The target was a DUF1330 domain-containing protein from Pseudomonadota.

Target sequence: MWIRSAFWTGNIKAGQEAAFRQGIDIEMIPGLQRLAGVRGAKALWPHRYEDKAPEHACIVLVEFDSVEAIEHMLASPERAALRKQALRLIEMFDGALTHIDCEVG

Starting nanobody (VHH), numbered sequentially along the chain: EVQLVESGGGLVQPGRSLTLSCAASGFLSSLDVVGWYRQAPGKQRELVAAIYDGETLYADSVKGRFTISRDNAKNSIYLQMNSLRPEDTALYYCAARNVEVFRSAYWGQGTQVTVSS

Modelled complex:
Amino acid sequence: MWIRSAFWTGNIKAGQEAAFRQGIDIEMIPGLQRLAGVRGAKALWPHRYEDKAPEHACIVLVEFDSVEAIEHMLASPERAALRKQALRLIEMFDGALTHIDCEVG
Amino acid sequence: EVQLVESGGGLVQPGRSLTLSCAASGFLSSLDVVGWYRQAPGKQRELVAAIYDGETLYADSVKGRFTISRDNAKNSIYLQMNSLRPEDTALYYCAARNVEVFRSAYWGQGTQVTVSS
């Protein structure tokens, strides 16, 4: 099993916290779950940061059977609506969006 | 490093059209979000239109009237503004950034658009 993790590192712009969370939880996560090859998707909302951990405002985990499934999803035209929603979220956010693909041990 | 210079602003009557241009001096193709923003006097800067990985986003107030485009051959970003209204009066900024890097966007200095009879 493989997990693609998305890290929103930084700060949600003032006054947009509820809208950002709704955009992730209500729109992005269900949209990701419907993409071909996606086995599951979850949003993680950090409660506490220890040991100078990077200040991720949100972490999104997406599960796949293989790295080839990740690549197929990334090339897929079906995610166009999710890219538009991602742009809305990027405009609410003062920071960076990065990704790591990991194999589950 | 990218430098952005806007042009095409001016005074126009309501209902008329303008095209804004944004010329980049660096590799614009290395930046994955490009957009137009505007700031009216006493207001916060707001999104007008943006492009991210081929997808476009428009503010509700301009949807159907404005069109953003990107020309990689000319290293430029455009905003076609049709059916202009007095409420479109603002200083218009071009901006570009890479979402993978935690850094400020590159901004132009702005071009003034004034819609008035």
């Amino acid at each position: 099993m493989w997990i693609r993790s998305a890290f929103w590192t930084g700060n949600i712009k003032a006054g947009q916290e509820a809208a950002f969370r709704q955009g992730i939880d209500i729109e992005m996560i269900p949209g990701l779950q419907r993409l071909a090859g996606v086995r599951g998707a979850k949003a993680l909302w950090p409660h506490r940061y220890e040991d100078k951990a990077p200040e991720h405002a949100c972490i999104v985990l997406v599960e796949f059977d293989s790295v080839e499934a990740i690549e197929h999803m990334l090339a897929s035209p079906e995610r166009a609506a999710l890219r538009k929603q991602a742009l809305r979220l990027i405009e609410m956010f003062d920071g960076a969006l990065t990704h790591i693909d990991c194999e589950v041990g | 490093e990218v430098q952005l210079v806007e042009s095409g602003g001016g005074l126009v009557q309501p209902g008329r059209s303008l095209t804004l241009s944004c010329a980049a001096s660096g590799f614009l193709s290395s930046l994955d979000v490009v957009g137009w923003y505007r700031q009216a006097p006493g207001k916060q800067r707001e999104l007008v239109a943006a492009i991210y990985d081929g997808e476009t986003l428009y503010a509700d107030s301009v949807k159907g009237r404005f069109t953003i485009s990107r020309d990689n051959a000319k290293n430029s970003i455009y905003l076609q503004m049709n059916s202009l209204r007095p409420e479109d009066t603002a200083l218009y900024y071009c901006a570009a950034r890479n979402v993978e890097v935690f850094r400020s966007a590159y901004w132009g200095q702005g071009t003034q658009v004034t819609v008035s009879s």

All structures and binding effects described here were predicted by computation, and none was measured experimentally.

## Round 1

The binder substitution p.Thr56Ile, in CDR2, lowered predicted affinity relative to the starting design. Thr56 had only grazed target Lys84 and Leu87, and the variant could not be placed reliably on the target. Such marginal contacts did not explain the loss.

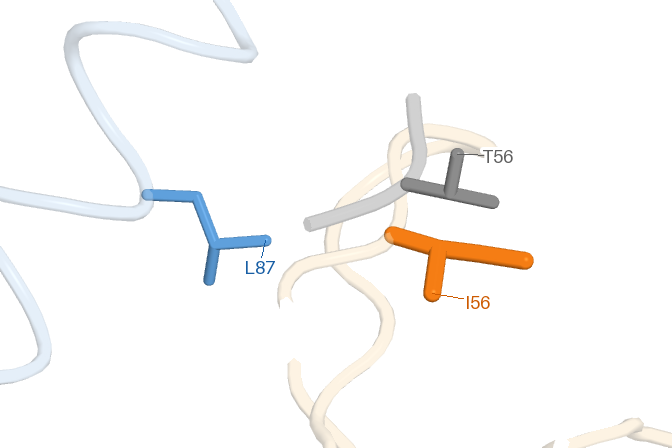
Binder p.Thr56Ile beside target Leu87, with the old side chain in gray, the new one in orange and the target in blue. Throughout, dashed lines are the polar contacts of just the one model drawn; a bond that most other predictions lack is treated as absent in the text.

## Round 2

With p.Tyr52Thr in CDR2, the design came out behind the starting sequence in the prediction. Tyr52 had rested against Leu87 and Ile90 on a target helix, whereas the variant had no dependable binding geometry. Threonine was probably too small to cover this hydrophobic patch as the aromatic ring had.

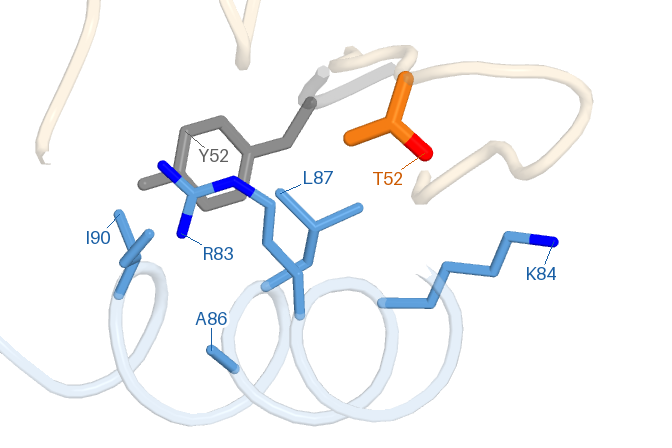
Binder p.Tyr52Thr with target Arg83, Leu87 and Ile90.

## Round 3

Introducing p.Glu55Phe into CDR2 gave a poorer predicted binder, and the starting design remained the current lead. Glu55 had lain against target Ala80 and Arg83, but the phenylalanine's contacts could not be assigned. An acidic side chain plausibly suited the positive surroundings of Arg83 better than a bulky nonpolar ring.

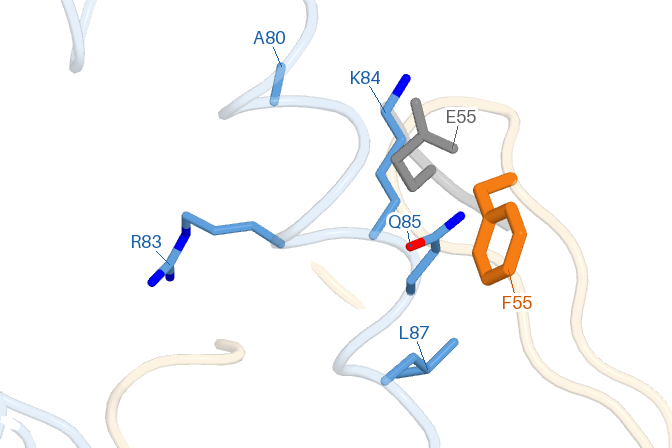
Binder p.Glu55Phe near target Ala80, Arg83 and Lys84.

## Round 4

Together, p.Leu57Asp in CDR2 and p.Val99Met in CDR3 were expected to hurt binding. Leu57 had packed against target Leu87 and Arg88, while Val99 had touched target Ile90 and shared a backbone hydrogen bond with target Leu97. No trustworthy complex emerged for the variant. Placing a charge against Leu87 may have been costly, although neither substitution was tested alone.

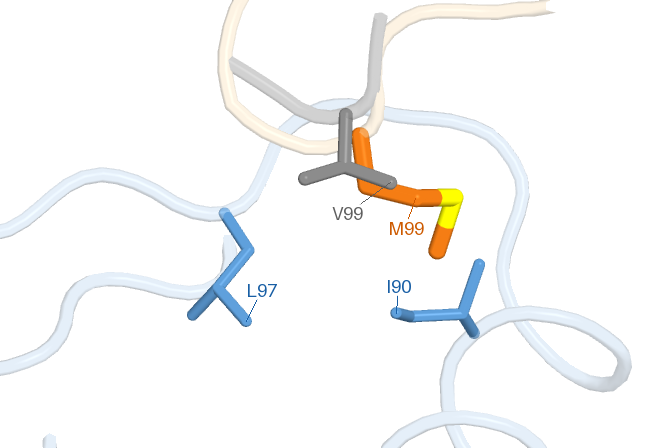
Binder p.Val99Met, overlaid on the earlier design's pose, with target Ile90 and Leu97.

## Round 5

Predicted affinity was higher with p.Glu100Arg in CDR3, and this variant became the current lead. Both glutamate and arginine only brushed the target strand at Ala96, Leu97 and Thr98. Elsewhere, binder Thr56 gained a backbone hydrogen bond to target Lys84. The local contacts did not account for the improvement, which may have been indirect.

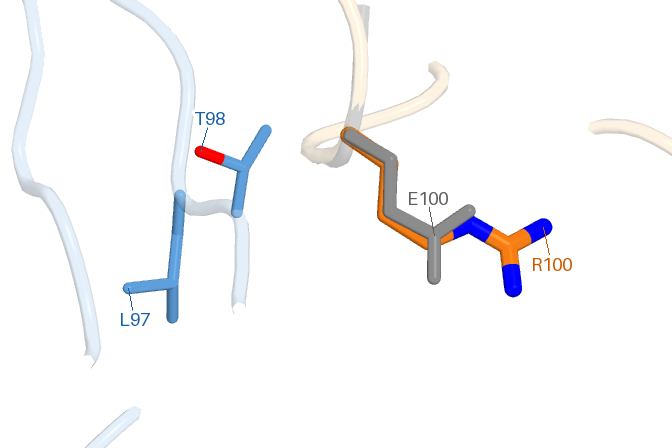
Binder p.Glu100Arg alongside target Leu97 and Thr98.

## Round 6

The pair p.Leu57Trp and p.Val99Met came out far behind the current lead in the prediction. The variant's placement was uncertain, so it was unclear whether position 57 still met target Leu87 and Arg88, or position 99 target Ile90 and Leu97. The larger side chains may have crowded the interface. Because methionine was also present in round 4, neither loss could be assigned to position 57 alone.

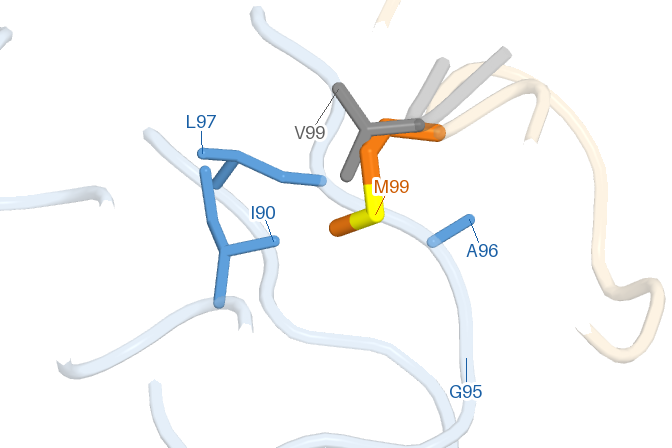
Binder p.Val99Met with target Ile90, Gly95, Ala96 and Leu97.

## Round 7

Combining p.Tyr52His and p.Glu55Asp in CDR2 made predicted affinity much lower. Tyr52 had covered target Leu87 and Ile90, and Glu55 had reached target Ala80 and Arg83; the variant yielded no reliable arrangement. Histidine is smaller and more polar than tyrosine, and aspartate has less reach than glutamate, so either could have loosened the fit against the helix.

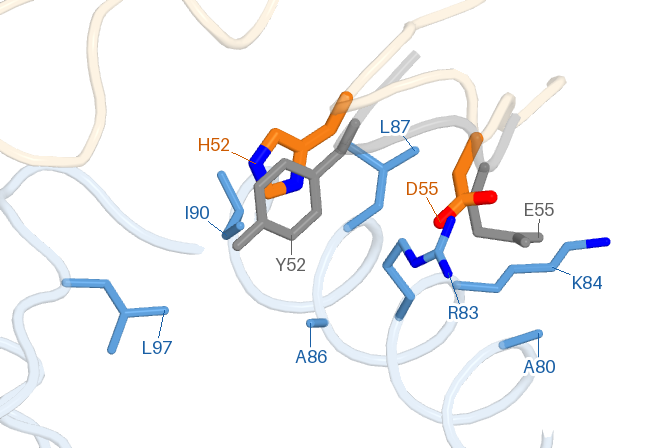
Binder p.Tyr52His and p.Glu55Asp with target Ala80, Arg83, Leu87 and Ile90.

## Round 8

The variant carrying p.Asp53Glu in CDR2 and p.Phe102Leu in CDR3 was a better predicted binder, and both substitutions were carried forward. Glu53 preserved the packing and salt bridge that aspartate had made with target Arg83. Phe102 had contacted target Thr9, Gly10 and Gly95, whereas Leu102 settled on Gly95 and Ala96. Binder Glu55 also lost its contact with target Ala80. Leucine may have fitted the strand surface better, or glutamate may have reached Arg83 more comfortably, but the two effects were not separated.

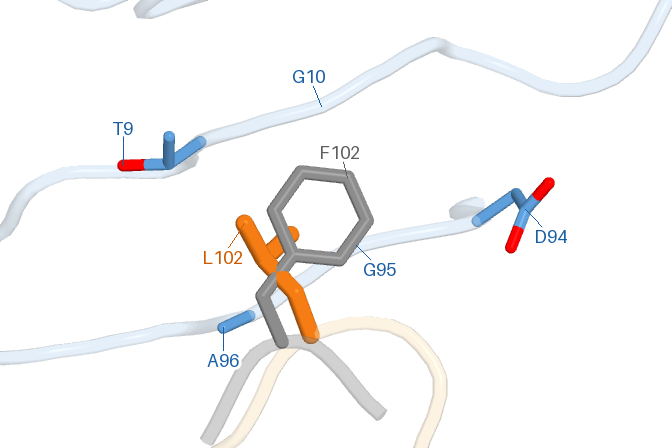
Binder p.Phe102Leu near target Thr9, Gly10, Gly95 and Ala96.

## Round 9

On its own, p.Tyr52Leu was expected to hurt binding greatly. In the current lead, Tyr52 lay against target Arg83, Leu87 and Ile90, but the leucine variant could not be positioned with confidence. Hydrophobicity alone therefore seemed insufficient here, and tyrosine's flat shape, reach or hydroxyl probably mattered.

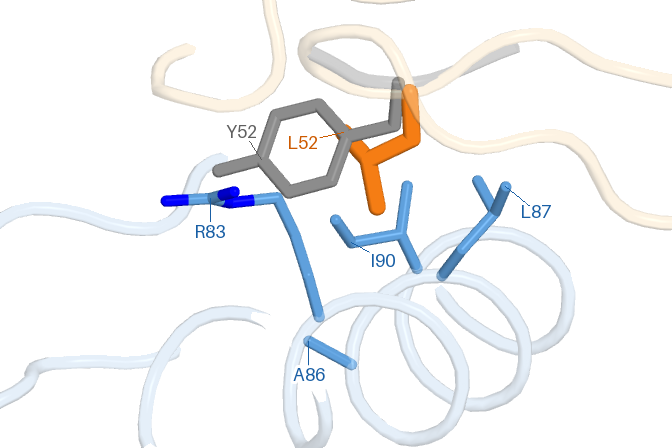
Binder p.Tyr52Leu, superimposed on the earlier design's pose, with target Arg83, Leu87 and Ile90.

## Round 10

At the same position, p.Tyr52Asp lowered predicted affinity. Aspartate formed a salt bridge with target Arg83 and still touched Leu87, but no longer reached Ile90. Binder Val33 gained contact with target Leu87, and binder Arg97 gained a hydrogen bond to the backbone of target Phe93. These additions apparently did not compensate for losing the ring's broad packing.

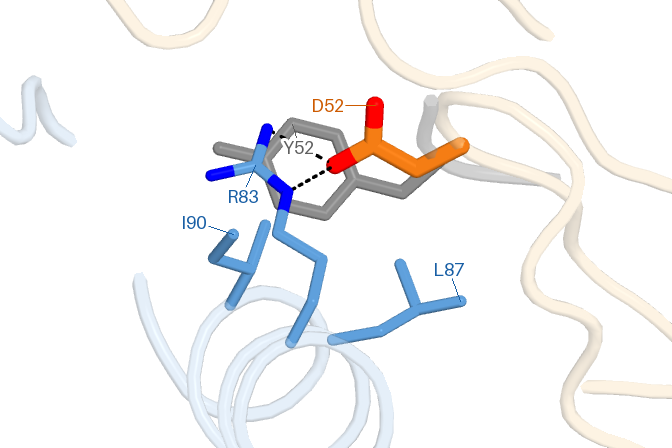
Binder p.Tyr52Asp beside target Arg83, Leu87 and Ile90.

## Round 11

With p.Asp32Asn in CDR1 and p.Ala105Pro in CDR3, the design came out ahead in the prediction and became the current lead. Neither position made a persistent target contact before or after, so contacts offered no explanation. Removing a negative charge or stiffening CDR3 with proline might have contributed.

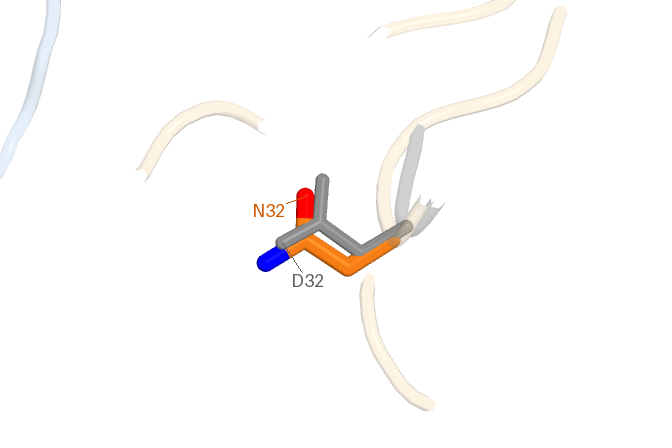
Binder p.Asp32Asn, with no target residue near enough to be drawn.

## Round 12

The CDR2 substitutions p.Ala50Tyr and p.Leu57Phe produced a much poorer predicted binder. Ala50 had sat against target Leu87, and Leu57 against Leu87 and Arg88; no credible binding mode was found for the variant. Two added aromatic rings probably overfilled the space around Leu87, though either might have been responsible.

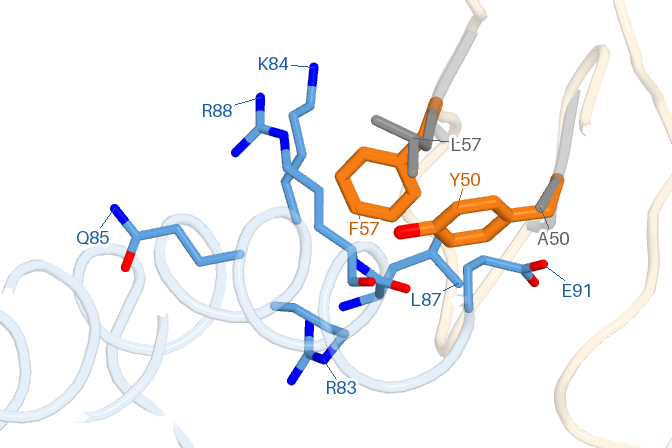
Binder p.Ala50Tyr and p.Leu57Phe, overlaid on the earlier design's pose, with target Leu87, Arg88 and Glu91.

## Round 13

Predicted affinity was far lower with p.Val33Phe in CDR1 and p.Glu55Asn in CDR2. Val33 had only skimmed target Leu87, Ile90 and Glu91, whereas Phe33 packed against Leu87 and Ile90. Asn55 stayed against target Arg83 and Lys84 but lacked glutamate's salt bridge to Lys84. Binder Ala50 lost contact with Leu87, and binder Arg97 exchanged a hydrogen bond to the target backbone at Ile90 for one at Gly95. The missing charge, displacement by the new ring, or both could have caused the decline.

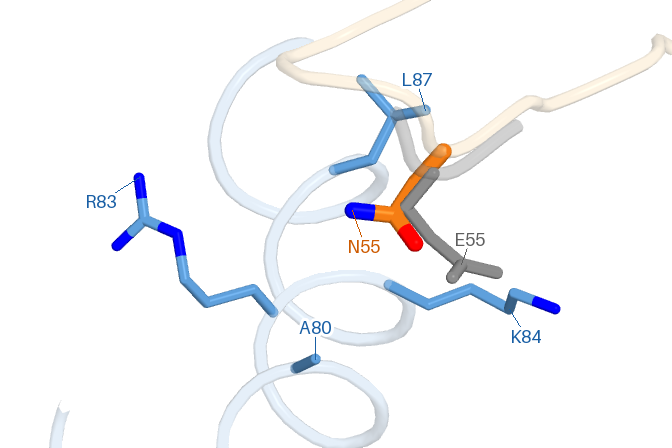
Binder p.Glu55Asn with target Ala80, Arg83, Lys84 and Leu87.

## Round 14

The CDR3 substitution p.Arg103Glu left predicted affinity essentially unchanged and was not retained. Neither side chain engaged the target steadily, which was consistent with the tolerance of a charge reversal.

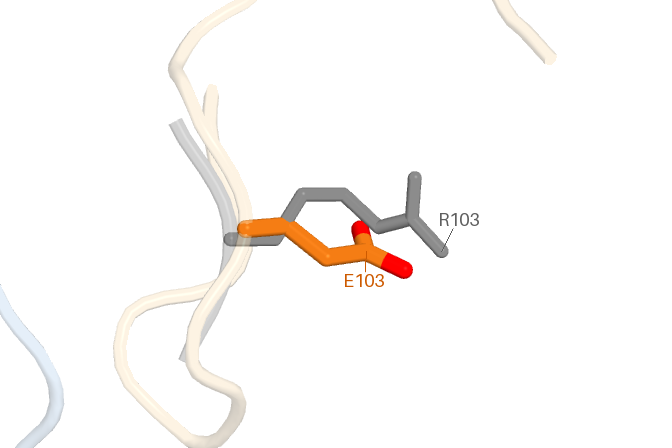
Binder p.Arg103Glu, with no target residue within drawing range.

## Round 15

In CDR3, p.Val99Ile was expected to help binding and was incorporated into the current lead. Like valine, isoleucine packed against target Ile90 and made a backbone-to-backbone hydrogen bond with target Leu97. Its extra carbon may have filled the space beside Ile90 more completely while preserving the β-branching that favors an extended backbone.

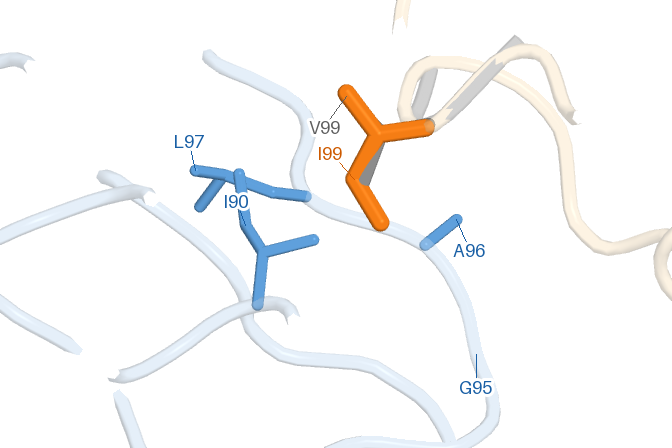
Binder p.Val99Ile beside target Ile90, Gly95, Ala96 and Leu97.

## Round 16

The neighboring CDR3 substitutions p.Ile99Asn and p.Arg100Val put the design far behind in the prediction. Ile99 had engaged target Ile90 and Leu97, while Arg100 had lightly touched target Ala96, Leu97 and Thr98. The variant's contacts could not be established. A polar amide beside Ile90 was a plausible cause, but a contribution from position 100 could not be excluded.

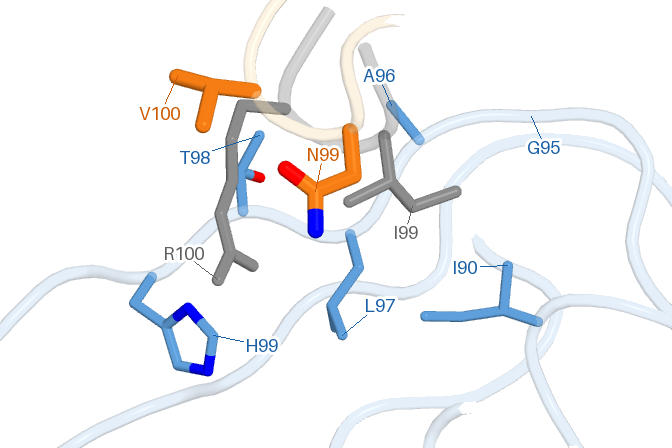
Binder p.Ile99Asn and p.Arg100Val, superimposed on the earlier design's pose, with target Ile90, Ala96, Leu97 and Thr98.

## Final design and target preferences

The best design overall came from round 15 and had far higher predicted affinity than the starting nanobody, with a confidently modelled interface. It carried p.Asp32Asn, p.Asp53Glu, p.Val99Ile, p.Glu100Arg, p.Phe102Leu and p.Ala105Pro.

Final sequence: EVQLVESGGGLVQPGRSLTLSCAASGFLSSLNVVGWYRQAPGKQRELVAAIYEGETLYADSVKGRFTISRDNAKNSIYLQMNSLRPEDTALYYCAARNIRVLRSPYWGQGTQVTVSS

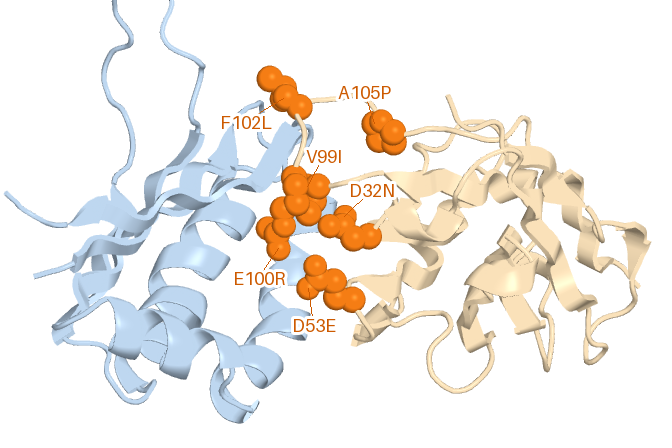
The final complex, with the target in pale blue, the binder in pale orange and side chains that differ from the start as orange spheres.

Along the target helix, the predictions favored a close hydrophobic fit bordered by polar partners. Binder Ala50, Tyr52 and Leu57 surrounded target Leu87, while binder Val33, Tyr52 and Ile99 covered target Ile90. The binder's acidic Glu53 formed a salt bridge with target Arg83, and its Glu55 lay against Arg83 and Lys84. Framework residues Tyr37 and Leu47, which were never varied, met target Glu91, with Tyr37 supplying a hydrogen bond.

Backbone hydrogen bonding linked binder Thr56 to target Lys84, binder Arg97 to target Ile90 and Phe93, and binder Ile99 to target Leu97. Binder Leu102 rested on the target strands at Thr9, Gly95 and Ala96. Isoleucine at 99 and arginine at 100 each raised predicted affinity individually, whereas Glu53 with Leu102, and Asn32 with Pro105, were supported only as pairs.

Overall, the predictions favored a binder with tyrosine at 52, glutamate at 53 and 55, threonine at 56, a β-branched hydrophobic residue at 99 and arginine at 100. They disfavored every tested replacement of Tyr52, as well as phenylalanine at 55 and isoleucine at 56. On the weaker evidence of paired substitutions, they also argued against aromatic bulk at 33, 50 and 57, shorter side chains at 55, aspartate at 57, and methionine or asparagine at 99.